Side-chain fit in a nanobody designed against a pterin dehydratase

A phenylalanine projecting from a helix lay at the centre of the site studied here, on a putative pterin-4-alpha-carbinolamine dehydratase from Alphaproteobacteria. The binder was a 118-residue nanobody, numbered sequentially along its chain rather than by an antibody scheme. All structures and outcomes were computed rather than measured, so every statement about binding is a prediction.

Target sequence: MATKLTSEELNDAVGGLDGWTKVDGRDAIEKTFKFADFGAAFAFMTEVAAKADAMDHHPEWFNVYSTVKVTLATHDAGGVTGLDIELAKFMDAAA

Starting nanobody: QVQLQESGGGLVQPGGSLRLSCIASGRIDSDYIFGWFRQVPGKERTFVSGIFWSGEGTYYVNSVKGRFTISRDRAKNTVYLQMNSLKPEDTAVYYCAALDFKYVRVYWGQGTQVTVSS

Predicted structure:
Amino acid sequence: MATKLTSEELNDAVGGLDGWTKVDGRDAIEKTFKFADFGAAFAFMTEVAAKADAMDHHPEWFNVYSTVKVTLATHDAGGVTGLDIELAKFMDAAA
Amino acid sequence: QVQLQESGGGLVQPGGSLRLSCIASGRIDSDYIFGWFRQVPGKERTFVSGIFWSGEGTYYVNSVKGRFTISRDRAKNTVYLQMNSLKPEDTAVYYCAALDFKYVRVYWGQGTQVTVSS
């Protein structure tokens, strides 16, 4: 039931986030999280995984050592929704 | 669905050794990351060591480097933590965690107590 944000709503939402940007050529947002070491990155990923399960809404991500790259979009909506913004805020607080 | 069961904790003298095991039940794909965390009462769980199920790499918090060794046995679906030269500050409940990186899902064991005391 999540509704895709309009371009104006997306711009406003992203402007309220820290370090998230729109993906070129896709209705999605992305951020790269850098941690002091793998342990911090792994702990972050475990917290995000628990939240994603609770929301039934999961990020696209990959990890190289202490770096976690994240892309958020709502596949069923064909773009970014409020679920993506909620998860982005959670990730910023967990990092 | 993955279930984790730790074992091997106990009481040991400073300088002693213990070997923790984490047996995973269920299907474990190559993109899983396993880790050991530890928790002292009143504090958050902290990372101790991690290993990619694929075998690509192992990682350690600085305070255990050279003393702890993480390994895995794919045939037994088991991750081990060999803990040598144990110190009182290593006293904690040790938890095994498995992160299904592809599906963004974490599983935790119930923990095993390690106590390092004279």

That phenylalanine, target F42, shared a helical face with F38, M45, T46, A49 and D53. Beside them lay strand residues W61 and N63 and loop residues H58, P59 and Y65. Each trial made one or two swaps in the baseline, meaning the best design so far, which was initially the starting nanobody.

The first trial made the swap L99I in CDR3, where the leucine rested against target F42 and M45. With isoleucine introduced, the prediction was looser binding. The variant could not be placed reliably on the target. Since the two residues are isomers, shape was the likely cause: isoleucine branches next to the backbone and may have fitted the space less well.

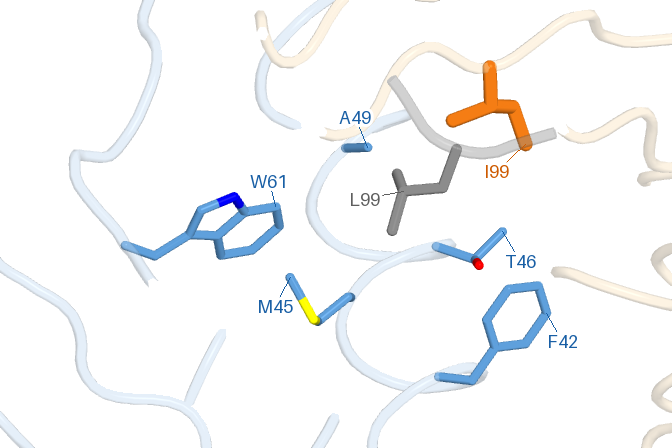
The L99I swap near target F42, M45 and W61, with the old side chain in gray, the new one in orange and target residues in blue. Each close-up shows one of several predicted models, with close polar atoms joined by dashes; only those that persist from model to model count as bonds in the text.

The second trial paired I33V with G35S in CDR1. I33 lay against target F42, which G35 only grazed. The predicted outcome, relative to the baseline, was a loss, and no dependable arrangement of the complex emerged. Valine may have withdrawn nonpolar surface from the ring, or serine may have crowded it, but the two effects could not be separated.

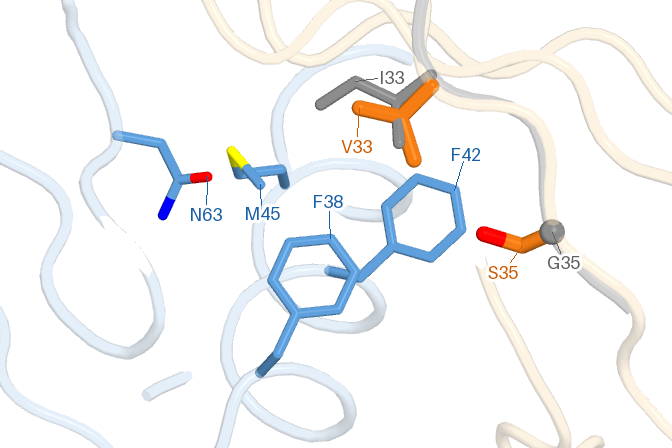
The I33V and G35S variant laid onto the earlier design's pose, near target F38, F42 and M45.

The third trial evaluated V106F, at a CDR3 valine that sat on target T46 and A49. This binder was predicted to bind much more weakly than the baseline, and its position on the target was uncertain. Short side chains such as threonine and alanine let a partner come close to a helix, which probably left little room for a phenyl ring.

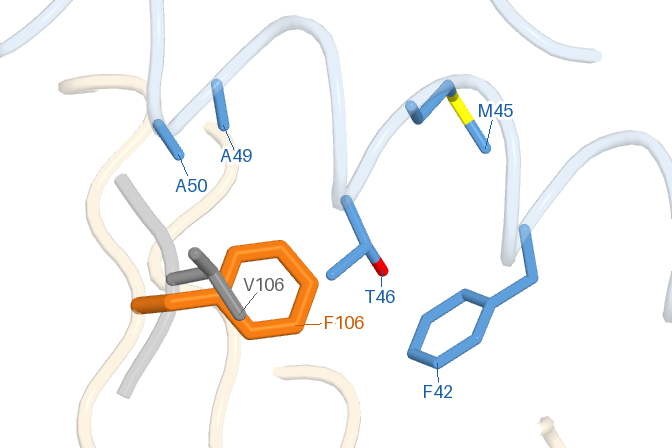
The V106F swap beside target T46, A49 and A50.

The fourth trial combined G35H in CDR1 with Y103G in CDR3. The glycine had marginal contact with target F42, as did the tyrosine with target H58. In predicted binding, the baseline held a large advantage, and the variant found no convincing placement. Histidine could have obstructed F42, while a new glycine could have loosened CDR3; neither could be blamed alone.

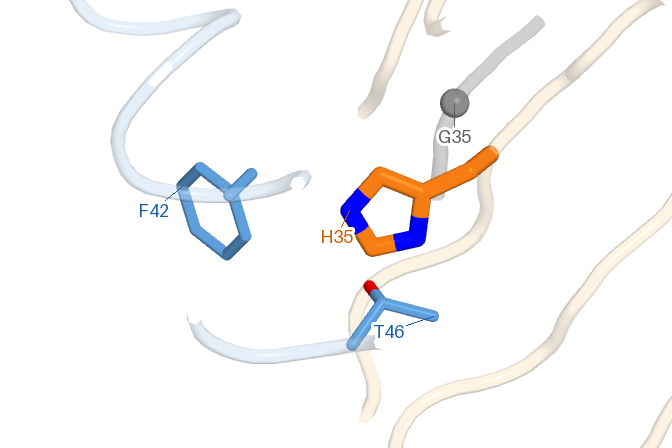
The G35H swap near target F42 and T46.

The fifth trial made the swap L99F, replacing the leucine that met target F42 and M45. In the modelling, this appeared to compromise binding, and the geometry of the complex was left unresolved. Phenylalanine preserved the nonpolar character, so its broad, rigid ring was the more plausible difficulty.

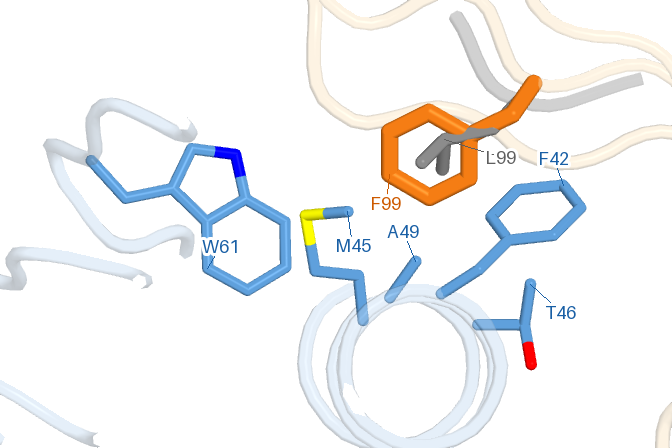
The L99F swap among target F42, M45, A49 and W61.

The sixth trial introduced V104A in CDR3, where valine touched target A49, H58, P59 and W61. There was reason to expect stronger binding, and the variant became the baseline. Alanine gave up A49 but kept H58, P59 and W61. The valine had perhaps been too bulky for this recess, and a single methyl group may have let the loop settle more comfortably.

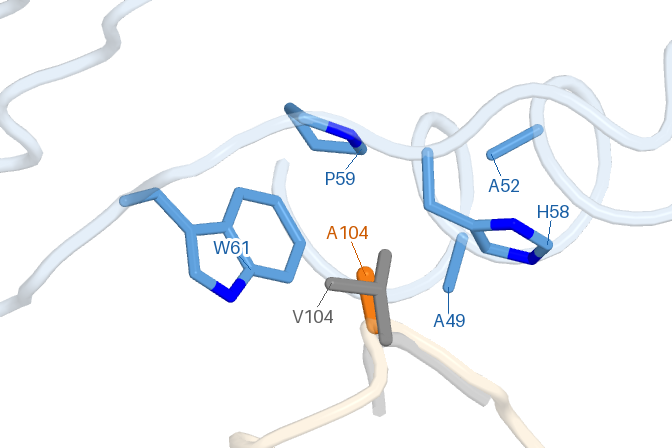
The V104A swap next to target A49, H58, P59 and W61.

The seventh trial tested L99W, at the leucine that still contacted target F42 and M45. With tryptophan in place, the prediction was far looser binding, and no trustworthy complex was obtained. The penalty exceeded that seen with phenylalanine, as would be expected if a larger rigid ring were forced into a confined space.

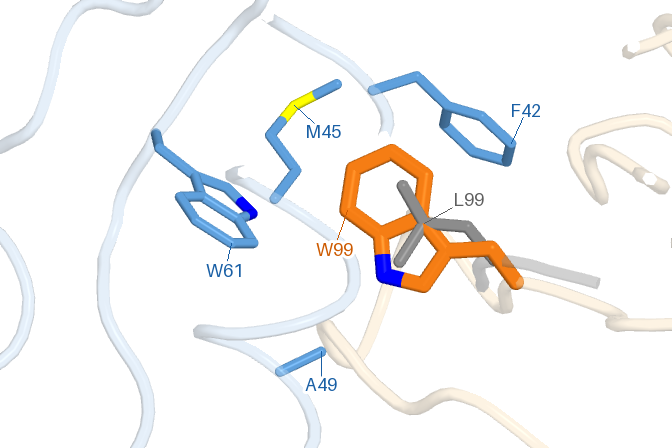
The L99W swap near target F42, M45 and W61.

The eighth trial joined R105N with V106Y in CDR3. R105 lay against target D53 and formed a salt bridge with it, while V106 now touched target T46, A49 and A50. The computed outcome for binding was a large loss, with the variant's placement in doubt. Asparagine could not supply the positive charge, and tyrosine resembled the phenylalanine that had fared badly at 106. The ring might have sufficed to cause the loss, so the worth of the salt bridge remained unknown.

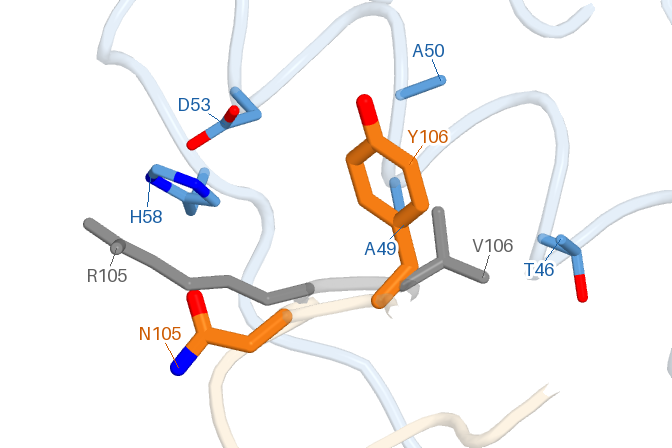
The R105N and V106Y swaps near target T46, A49, A50 and D53.

The ninth trial evaluated G35M alone, at the glycine that brushed target F42. This binder was expected to bind far more weakly than the baseline, and it could not be positioned with any assurance. The result suggested that glycine served by leaving space. Even a flexible, nonpolar side chain seemed to intrude on room needed by F42 or by the nanobody's own residues.

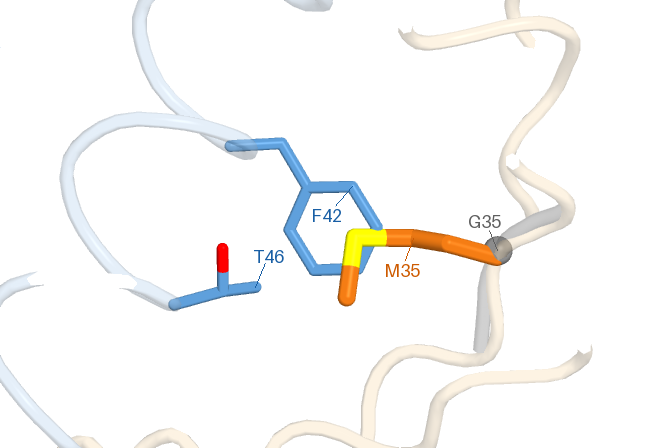
The G35M variant laid onto the earlier design's pose, near target F42 and T46.

The tenth trial made the swap F101L in CDR3. The phenylalanine touched target M45, W61, F62 and N63, and its backbone was hydrogen-bonded to W61. Against the baseline, the predicted advantage in binding went to the variant, which was carried forward. Leucine kept only M45 and the backbone bond. Elsewhere, binder I33 reached target F38, and binder R105 came to rest on target H58, keeping its salt bridge to D53 but no longer lying against that residue. The smaller side chain may have allowed a better seating of the whole interface.

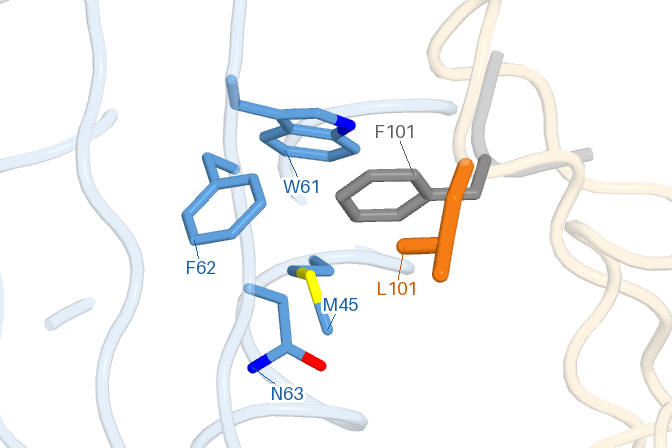
The F101L swap beside target M45, W61, F62 and N63.

The eleventh trial introduced A104P, at the alanine facing target H58, P59 and W61. According to the prediction, this compromised binding severely. Proline touched the same residues, while target H58 lost binder R105 and gained binder Y103. These modest shifts did not explain so large a loss. Proline restricts the backbone and lacks an amide hydrogen, so it may have strained CDR3.

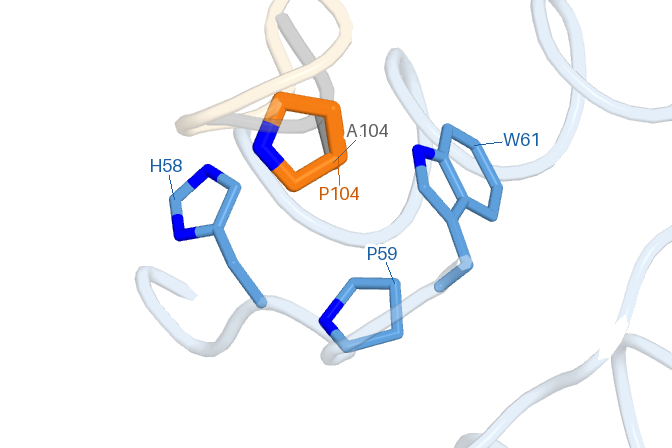
The A104P swap against target H58, P59 and W61.

The twelfth trial paired F52Y with G55D in CDR2. F52 leaned on target F38, whereas G55 had no lasting contact with the target. There was reason to expect much stronger binding, and both swaps entered the baseline. Y52 kept F38, added contact with target Y65, and formed hydrogen bonds to target N63 and the backbone of Y65. Framework residue W108 of the binder also met target T46, while D55 stayed clear of the target. Tyrosine plausibly suited this boundary between aromatic and polar groups by offering both a ring and a hydroxyl, although neither swap was tested alone.

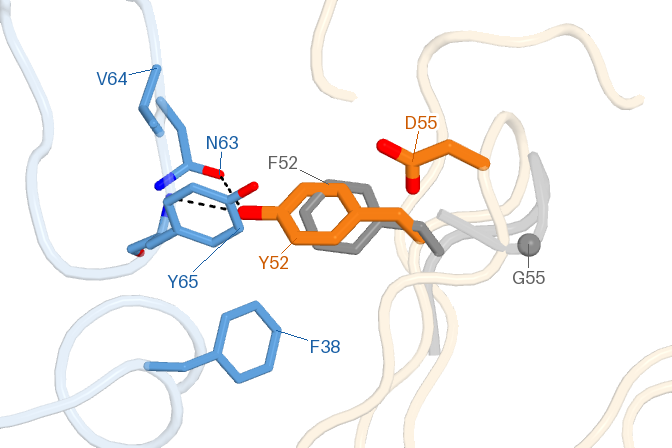
The F52Y and G55D swaps, with target F38, N63, V64 and Y65.

The thirteenth trial combined G35W in CDR1 with A97I at the base of CDR3, both at residues on the fringe of target F42. With the pair introduced, the prediction was much looser binding, and no credible binding mode was found. Both swaps added bulk near the same ring. Crowding would agree with the other variants at 35, though the share due to A97I was unknown.

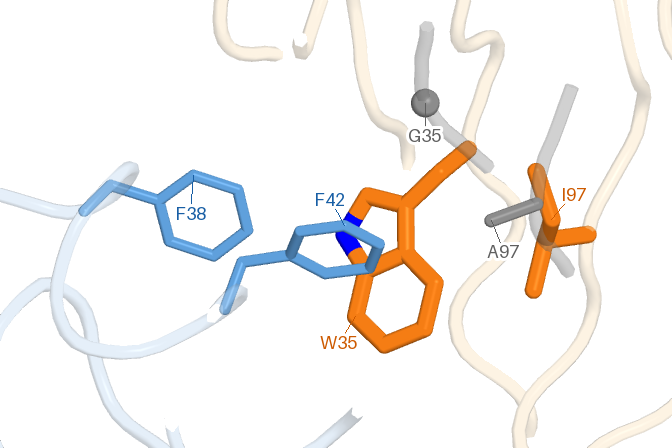
The G35W and A97I swaps near target F38 and F42.

The fourteenth trial tested A104Q, again at the alanine beside target H58, P59 and W61. The predicted outcome for binding was a heavy loss relative to the baseline. Glutamine retained P59 and W61, but both it and binder R105 were out of contact with target H58. A long polar side chain probably did not fit the recess, consistent with alanine having also outperformed valine and proline.

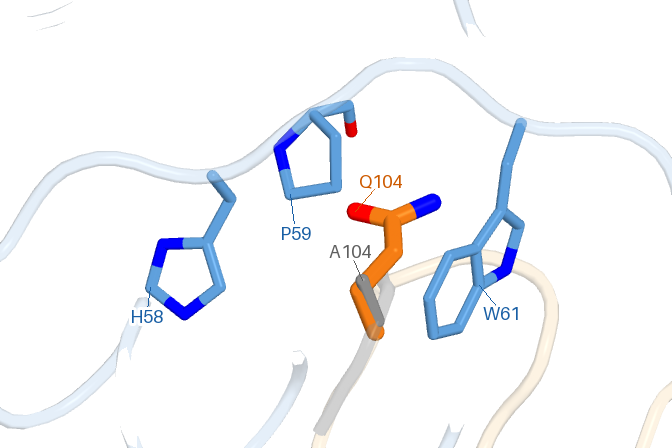
The A104Q swap beside target H58, P59 and W61.

The fifteenth trial evaluated Y52R, replacing the tyrosine that lay on target F38 and Y65 and hydrogen-bonded to N63 and the Y65 backbone. This binder was predicted to bind more weakly than the baseline. Arginine made hydrogen bonds to target N63, including its backbone, but lost F38 and Y65. Polar contacts alone apparently could not replace a ring set among the target's aromatic residues.

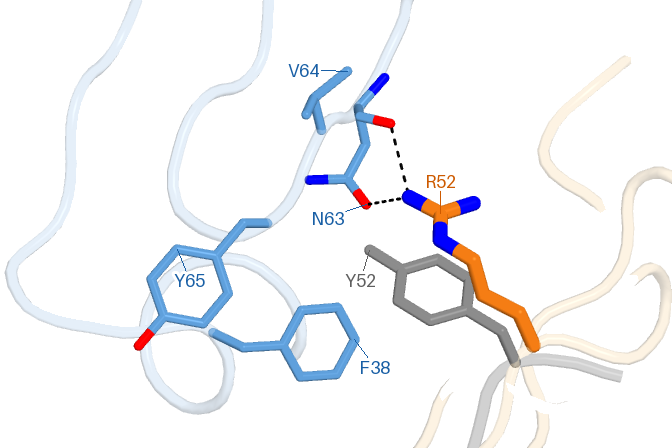
The Y52R swap near target F38, N63, V64 and Y65.

The sixteenth trial made the swap D55N in CDR2, at an aspartate with no persistent target contact. In predicted binding, variant and baseline were roughly tied, and D55 was retained. Asparagine likewise stayed away from the target. The negative charge therefore seemed dispensable, although this did not show whether replacing the original glycine had mattered.

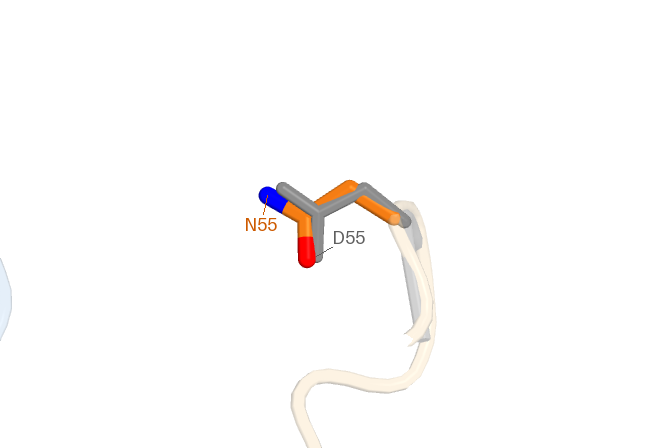
The D55N swap, with no target residue close enough to be drawn.

The seventeenth trial introduced L99M, at the leucine against target F42 and M45. In the modelling, the swap appeared about neutral for binding, and leucine was kept. Methionine held M45 and exchanged F42 for target T46 and W61, while binder V106 lost target A50. Like leucine, methionine is aliphatic and unbranched next to the backbone, which may explain why it was tolerated where isoleucine and the aromatic residues were not.

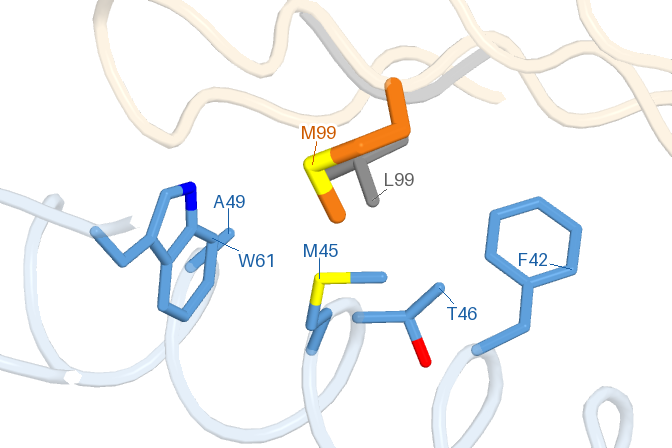
The L99M swap among target F42, M45, T46 and W61.

The best design overall was thus that of the twelfth trial, carrying F52Y, G55D, F101L and V104A. Its interface was modelled with confidence, and it was predicted to bind far more strongly than the starting nanobody.

Final nanobody: QVQLQESGGGLVQPGGSLRLSCIASGRIDSDYIFGWFRQVPGKERTFVSGIYWSDEGTYYVNSVKGRFTISRDRAKNTVYLQMNSLKPEDTAVYYCAALDLKYARVYWGQGTQVTVSS

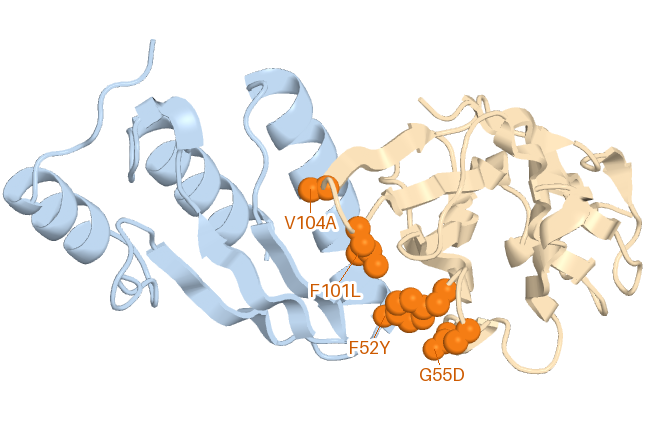
The final complex, with the target in pale blue, the binder in pale orange and the side chains that differ from the start as orange spheres.

For this target, the predictions favored a close-fitting nonpolar surface around its F38, F42 and M45. Binder I33, F37, F47, Y59 and L99 supplied much of that surface, although F37, F47 and Y59 were never varied. Position 99 did best with leucine or methionine, and glycine at 35 seemed to preserve necessary space. At 52, the favored design had tyrosine, with a ring for target F38 and Y65 and a hydroxyl for nearby polar groups.

Along the rest of CDR3, the predictions favored modest side chains: leucine at 101, with its backbone bond to target W61; alanine at 104, against target H58, P59 and W61; and valine at 106, on the target helix. Arginine at 105 complemented target D53, though its contribution was never isolated. The changes to avoid were added bulk at 35, isoleucine at 99, aromatic rings at 99 or 106, proline or glutamine at 104, and arginine at 52.